# A minibinder for a putative type III effector

A phenylalanine on one of the target's helices stood out at this site, lying where both helices of the starting 66-residue minibinder could reach it. The target was a putative type III effector protein from Escherichia coli, Ankyrin repeat protein A. Every structure and binding outcome we will look at came from computation, and none from experiment.

Target sequence: MANGDADMLKIVLNALPLLIRTCHLTKEQVLDLLKAKDFYGCPGLYLAMQNGHSDIVKVILEALPSLAQEINISASDIVDLLTAKSLARDTGLFMAMQRGHMNVINTIFNALPTLFNTFKFDKKI

Starting binder: SREEKLKILEEITEEFRKIAKKFEDLIRPYLLDPDFSLEEGMEKKEGVVNEFEYYNNLYRAVEALL

Predicted starting complex, target first:
């Protein structure tokens, strides 16, 4: 199962602020890493949704507030991340639904209040 | 018949697309609209989850009959 993968992803995500500063990563590069199909064996958000790995989805969403402070990730960027489509125009959300991954759908809904508190207010616009 | 069951699964897949669109449309005001009501958001969330659960149960039931 993905428990070991989620732990590895936490390590990668915890190191990401340092990598951003030392390697001068752009916002687009960071967002692309989070959307990547496979980054050294760590699935990105789209594949985690598609394959029902709600623990990985949760880890990624929980990292967003800290990353946003580091590189000015906006609420619009997070919407784009959550609604990203493949080349076939299927979002990760649709794929999770078609495959019956109720746990992914619930994990995303449960994260929305925290994301709302982090990004919605005039200070973020 | 098998053909009829496959047709039903295809029809439910289109419902999943509609539901996913509703979920995506809910995410936008949650994050982008400073006037968005959390109470309204929770009501719409429940609607999306309930609709998904209904069609998912139907999909799995028909799939099991193939």
């Amino acid at each position: 199962m993905a428990n070991g993968d989620a732990d590895m992803l936490k390590i990668v995500l915890n190191a990401l602020p340092l990598l951003i500063r030392t390697c001068h990563l752009t916002k687009e590069q960071v967002l692309d890493l989070l959307k990547a199909k496979d980054f050294y064996g760590c699935p990105g958000l789209y594949l985690a949704m598609q394959n029902g790995h709600s623990d990985i989805v949760k880890v990624i969403l929980e990292a967003l507030p800290s990353l946003a402070q580091e590189i000015n990730i906006s609420a619009s960027d997070i919407v784009d991340l959550l609604t990203a489509k493949s080349l076939a125009r299927d979002t990760g959300l649709f794929m999770a639904m078609q495959r019956g991954h109720m746990n992914v759908i619930n994990t995303i809904f449960n994260a929305l209040p925290t994301l709302f508190n982090t990004f919605k207010f005039d200070k973020k616009i | 018949s098998r053909e009829e069951k496959l047709k039903i699964l295809e029809e439910i897949t289109e419902e999943f697309r509609k539901i996913a669109k509703k979920f995506e449309d809910l995410i936008r005001p949650y994050l982008l609209d400073p006037d968005f009501s959390l109470e309204e958001g929770m009501e719409k969330k429940e609607g999306v989850v309930n609709e998904f659960e209904y069609y998912n149960n139907l999909y799995r039931a028909v799939e099991a009959l193939l």

That phenylalanine was the target's Phe109, part of a largely hydrophobic surface that included Phe94, Met97 and Phe116. At each step, we compare a variant with the running best.

## Pro29→Lys, Phe36→Glu and Glu46→Arg

The predicted effect of Pro29→Lys, Phe36→Glu and Glu46→Arg on binding was positive. On the binder's second helix, Arg46 lay against the target's Phe109, which the glutamate had not steadily reached. Arginine's long chain and flat, charged tip can suit an aromatic ring. The binder's Met42 also gained contact with Phe109, while Lys29 and Glu36 made no steady target contact. No substitution could claim sole credit, and all three were carried forward.

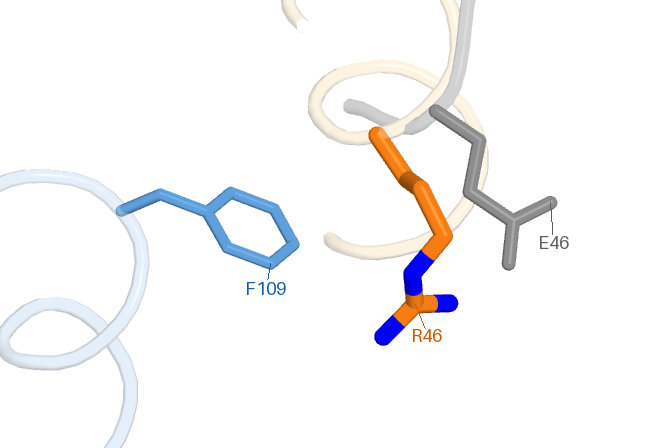
Glu46→Arg beside the target's Phe109, with the old side chain gray, the new one orange and target residues blue. Here and below, any dashes link polar atoms that lie close in one sampled model; the text follows the consensus of the predictions, so the two can differ.

## Phe16→Tyr, Glu53→Ile and Arg60→Asn

Phe16→Tyr, Glu53→Ile and Arg60→Asn rendered the binder far less potent in the prediction, and were dropped. On the first helix, Phe16 had nestled against the target's Phe94, Met97 and Gln98. Tyrosine lost Met97, perhaps because its hydroxyl fitted poorly in that greasy spot. Asn60 gave up a hydrogen bond to the target's Gln98 backbone, while Ile53 still touched its Met102.

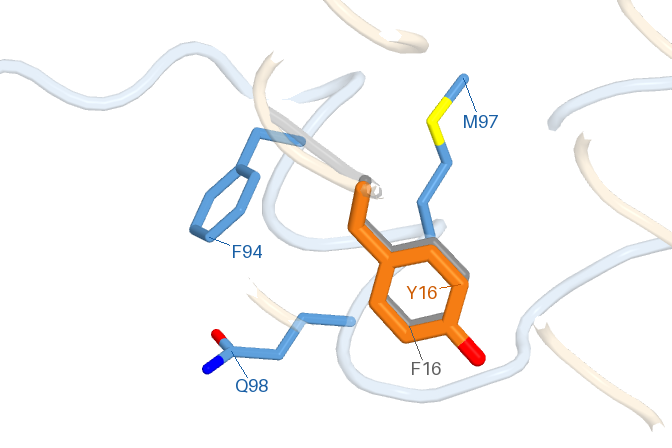
Phe16→Tyr with the target's Phe94, Met97 and Gln98.

## Phe16→Gln, Leu31→Ala and Leu38→Ser

The variant with Phe16→Gln, Leu31→Ala and Leu38→Ser was a weaker predicted binder than the running best, and was set aside. Gln16 only grazed the target's Phe94 and Gln98. Ala31 kept the target's Phe116 but lost Ile78, Val79 and Leu115, and Ser38 lost its contacts altogether. The binder also shifted on the target, plausibly because hydrophobic bulk had gone from both ends of the interface.

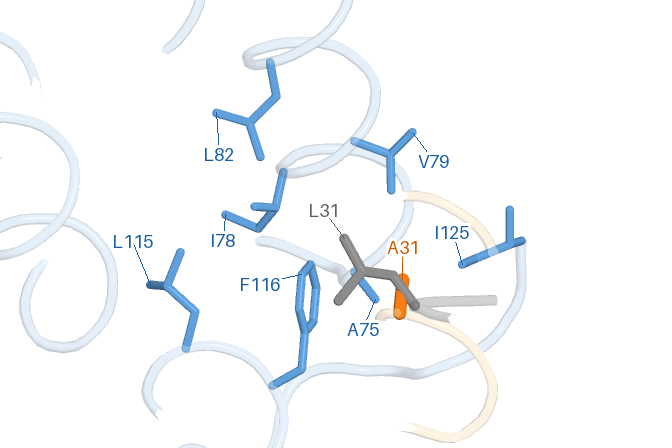
Leu31→Ala with target residues including Ile78, Val79, Leu115 and Phe116.

## Leu31→Ile and Phe52→Met

Where Leu31→Ile and Phe52→Met were made, predicted affinity fell sharply, so neither was kept. Isoleucine is as large as leucine but branches closer to the backbone. It touched the target's Ala75 and Val79, losing Ile78, Leu115 and Phe116, which suggests that shape mattered here. Met52 kept the ring's partners on the target, Met97, Met102 and Ile105, although its flexible chain may have filled the space less well.

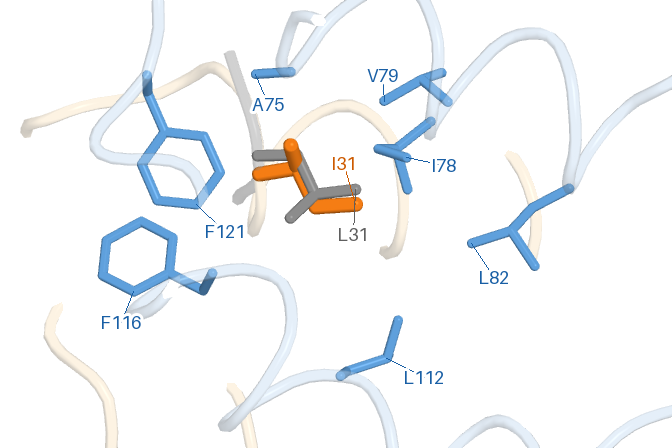
Leu31→Ile with target residues including Ala75, Ile78, Val79 and Phe116.

## Lys45→Leu and Arg46→Ile

The computed effect of Lys45→Leu and Arg46→Ile was strongly positive, and this became the running best. Both second-helix positions already touched the target's Phe109 and continued to do so. Position 45 actually lost the target's Leu112, while the binder's Ile27 regained its Leu82. The gain probably came from the kind of contact: hydrophobic side chains can cover a phenyl ring without the cost of pulling a charge partly out of water.

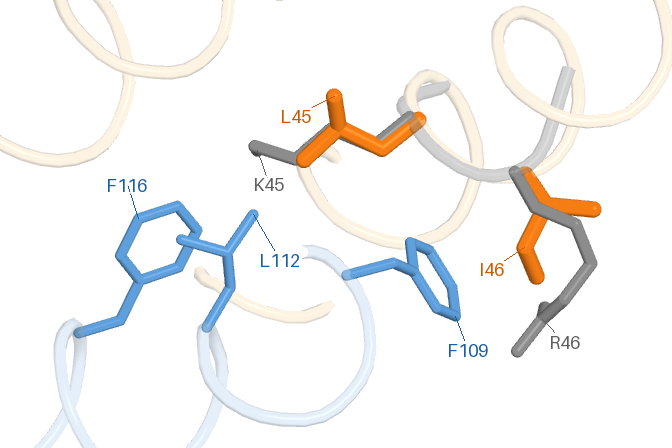
Lys45→Leu and Arg46→Ile with the target's Phe109, Leu112 and Phe116.

## Thr13→Asn, Ser37→Glu and Ile46→Arg

Thr13→Asn, Ser37→Glu and Ile46→Arg left the binder neither more nor less potent in the model, and were not adopted. On the first helix, Asn13 exchanged threonine's contact with the target's Phe94 for a hydrogen bond to its Gln98. Loop position 37 stayed clear of the target, and Arg46 still rested on the target's Phe109.

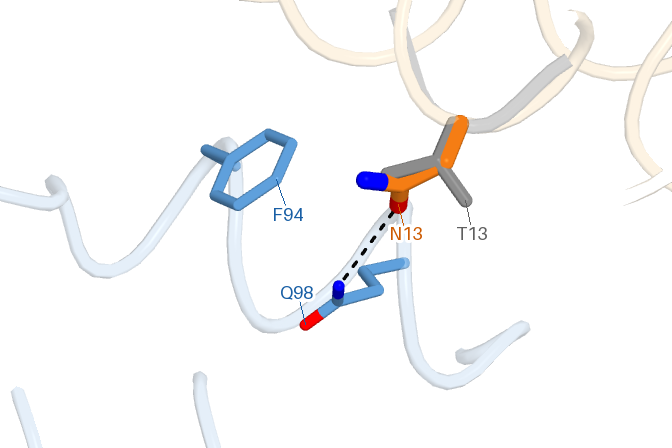
Thr13→Asn with the target's Phe94 and Gln98.

## Thr13→Asn and Ile46→Arg

The variant with just Thr13→Asn and Ile46→Arg was no different from the running best in predicted binding, and did not replace it. Asn13 again bonded to the target's Gln98, this time keeping Phe94 too. Comparing these two steps, we see that Ser37→Glu mattered little. And since arginine could return to position 46 without apparent cost, Leu45 was the likelier source of the earlier gain.

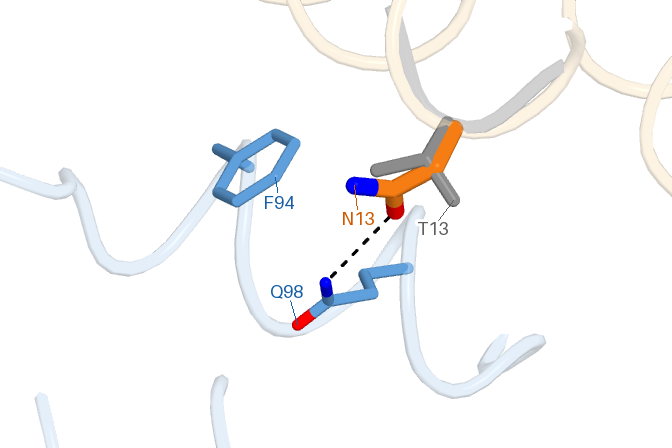
Thr13→Asn beside the target's Phe94 and Gln98.

## Arg17→Lys, Phe23→Ala and Leu38→Phe

With Arg17→Lys, Phe23→Ala and Leu38→Phe, computed affinity slipped, and the running best stood. Phe23, on the first helix, had reached into a hydrophobic patch formed by the target's Leu93, Ile108, Phe109 and Leu112. Alanine merely brushed Phe109, probably leaving a gap. Lys17 lost arginine's salt bridge to the target's Asp90, while Phe38 kept the target's Phe116 and added Pro113.

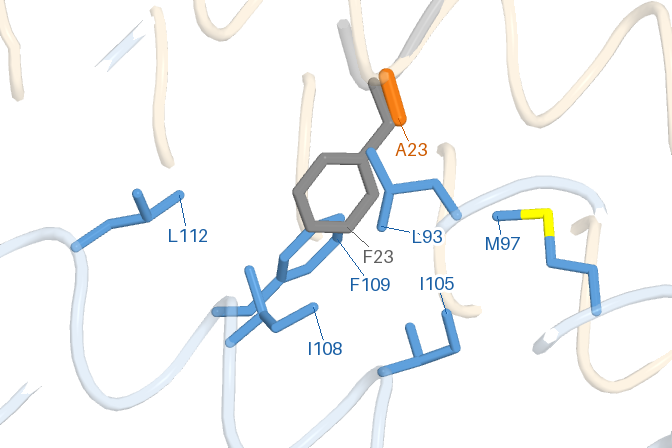
Phe23→Ala with target residues including Leu93, Ile108, Phe109 and Leu112.

## Arg17→Lys, Ile46→Arg and Arg60→Lys

The modelled effect of Arg17→Lys, Ile46→Arg and Arg60→Lys was neutral, and none was retained. Contacts with the target's Phe94 and Phe109 survived, but the salt bridge to its Asp90 and the hydrogen bond to its Gln98 backbone both disappeared. Such polar links compete with water and seemed dispensable here. That pointed away from positions 17 and 60 as causes of the earlier losses.

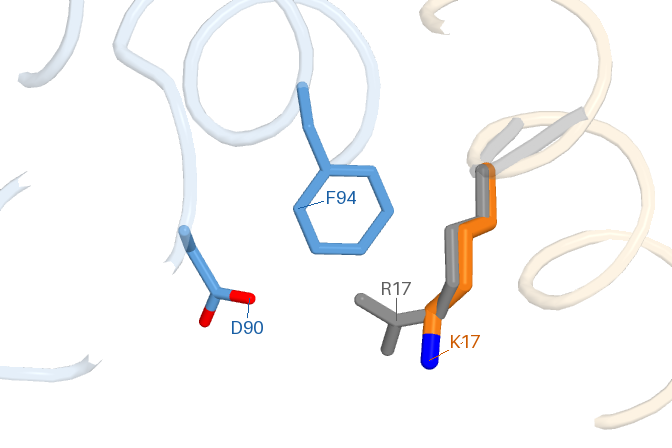
Arg17→Lys with the target's Asp90 and Phe94.

## Glu24→Val, Ile27→Glu and Leu31→Arg

Glu24→Val, Ile27→Glu and Leu31→Arg made the binder far less potent by prediction, and were discarded. No reliable placement on the target emerged, so we can reason only from the old contacts. Ile27 had lain against the target's Leu82 and Leu112, and Leu31 against Ile78, Val79 and Phe116. Charges would probably be costly to bury there, and valine could not supply Glu24's hydrogen bond to the target's Thr91.

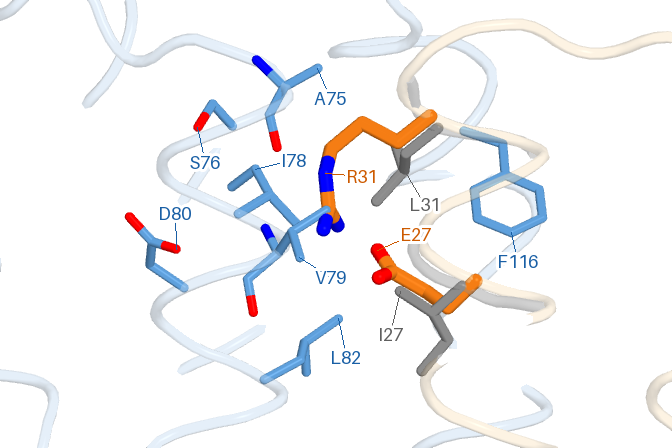
Leu31→Arg and Ile27→Glu, laid onto the earlier design's pose, with target residues including Ile78, Val79, Leu82 and Phe116.

## Leu38→Pro and Phe52→Tyr

The Leu38→Pro and Phe52→Tyr variant was expected to bind about as well as the running best, which stayed in place. Pro38, near the start of the second helix, still touched the target's Phe116. Tyr52 kept the ring's packing and hydrogen-bonded to the target's Met97 backbone, so a hydroxyl could apparently be accommodated here. Small losses elsewhere, such as the binder's Glu53 leaving the target's Met102, may have offset any benefit.

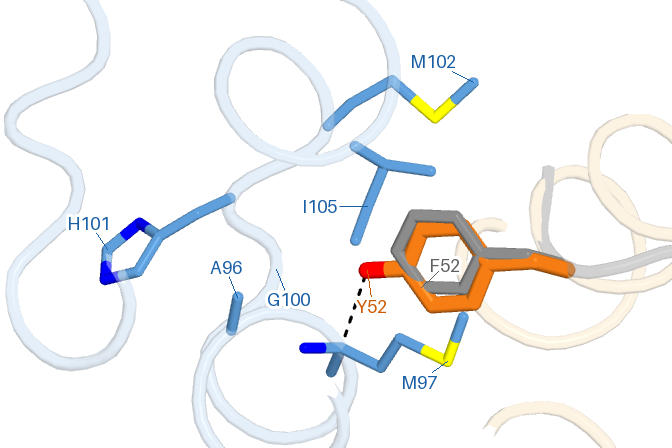
Phe52→Tyr with target residues including Met97, Met102 and Ile105.

## Glu24→Arg and Ile27→Val

Where Glu24→Arg and Ile27→Val were made, modelled affinity declined, and both were left behind. Glu24 had packed against the target's Thr83, Thr91 and Leu93 while accepting a hydrogen bond from Thr91. Arginine, whose side chain is a donor, kept only Thr83. Valine, a carbon smaller than isoleucine, held the target's Leu112 but lost Leu82. Either loss could have contributed.

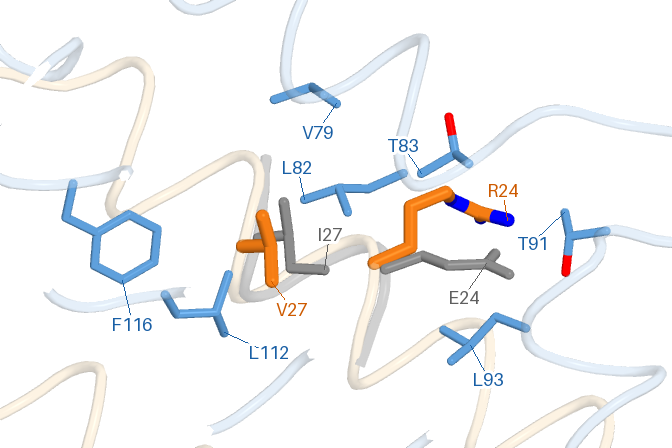
Glu24→Arg and Ile27→Val with target residues including Leu82, Thr83, Thr91, Leu93 and Leu112.

## Phe23→Ser and Val49→Ile

The predicted effect of Phe23→Ser and Val49→Ile was negative, so the running best was unchanged. Ile49 stayed on the target's Phe109, as valine had, but the small, polar Ser23 only skimmed the patch that the ring had filled. As with alanine there, the binder's Glu24 lost the target's Leu93 and its Met42 lost Phe109. The ring therefore seemed to support packing beyond its own.

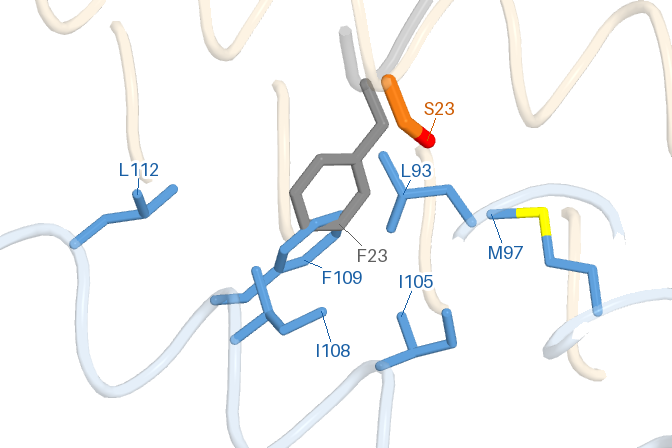
Phe23→Ser with target residues including Leu93, Met97, Ile108, Phe109 and Leu112.

## Pro34→Arg, Asp35→Glu and Glu36→Gln

Pro34→Arg, Asp35→Glu and Glu36→Gln rendered the binder no more or less potent in the computation, and were not kept. All three sat in the loop between its helices. Proline's packing on the target's Lys123 gave way to glancing contacts, position 36 lost a backbone hydrogen bond to the target's Lys120, and position 35 remained free. This edge of the interface appeared to contribute little.

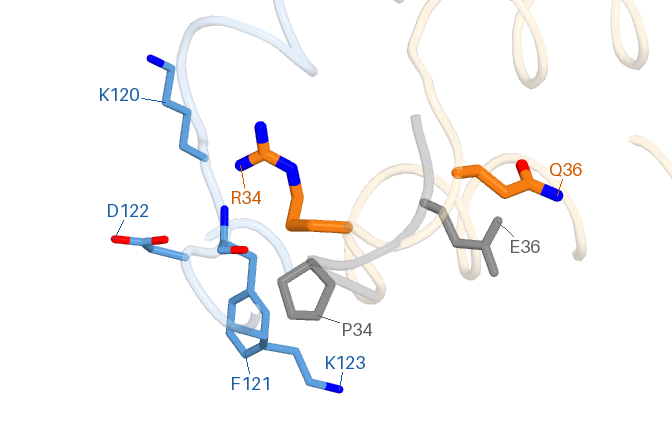
Pro34→Arg and Glu36→Gln with the target's Lys120, Phe121, Asp122 and Lys123.

## Thr13→Met, Ala20→Phe and Pro34→Tyr

The variant with Thr13→Met, Ala20→Phe and Pro34→Tyr was a far weaker predicted binder, and was rejected. Its position on the target was too uncertain for us to read contacts. Ala20 had sat close against the target's Phe94 and Met97, where a phenyl ring may simply have had no room. Positions 13 and 34 had tolerated other substitutions, which made position 20 the main suspect, though it was never changed alone.

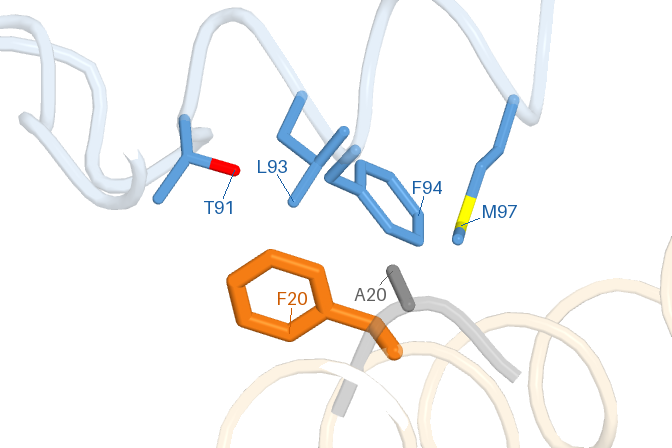
Ala20→Phe with the target's Thr91, Leu93, Phe94 and Met97.

## Glu24→Lys, Ile46→His and Val49→Met

With Glu24→Lys, Ile46→His and Val49→Met, predicted affinity slipped, and the variant was not taken forward. His46 and Met49 both stayed on the target's Phe109, and the methionine also reached Ile105 and Asn106. Lys24, like arginine before it, kept the target's Thr83 but lost Leu93 and the hydrogen bond to Thr91. The repetition suggested that glutamate suited this spot.

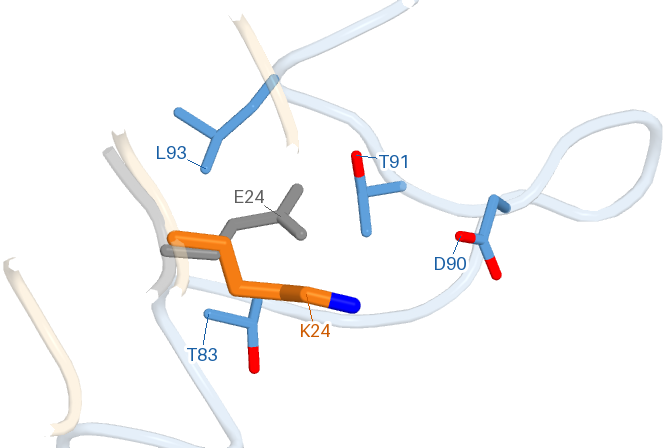
Glu24→Lys with the target's Thr83, Asp90, Thr91 and Leu93.

## What this target wants from a binder

The overall best design came from the fifth step and differed from the start by Pro29→Lys, Phe36→Glu, Lys45→Leu and Glu46→Ile. It was predicted to bind far better, with a confidently modelled interface.

Final binder: SREEKLKILEEITEEFRKIAKKFEDLIRKYLLDPDESLEEGMEKLIGVVNEFEYYNNLYRAVEALL

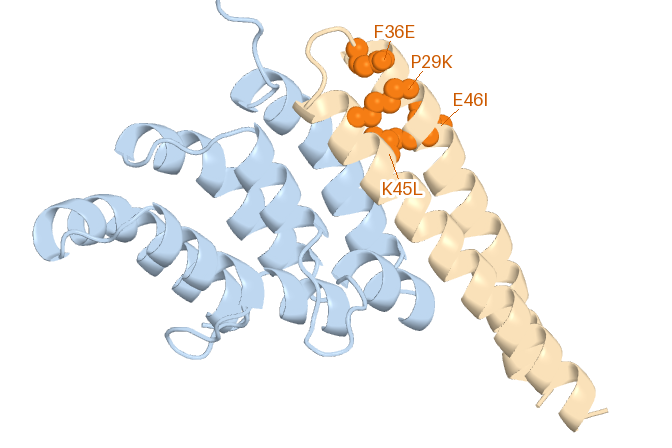
The final complex, with the target pale blue, the binder pale orange and side chains that differ from the start as orange spheres.

Because substitutions came in groups, our lessons for single positions are inferences. The predictions favored hydrophobic cover for the target's Phe109, especially the binder's Leu45, with isoleucine or arginine at 46. Along the first helix, they favored Phe16 against the target's Phe94 and Met97, a small residue at 20, and Phe23 in the patch around the target's Ile108 and Leu112. Further along, they favored Glu24 for its hydrogen bond to the target's Thr91, Ile27 against the target's Leu82, and Leu31 against its Ile78, Val79 and Phe116. Binder position 52 was best left aromatic.

The binder's loop was forgiving, and polar contacts from positions 13, 17 and 60 made little predicted difference. What the predictions advised against was shrinking the hydrophobic anchors, adding polar groups at 16, crowding position 20, reversing the charge at 24, and putting charges or differently shaped side chains at 27 and 31.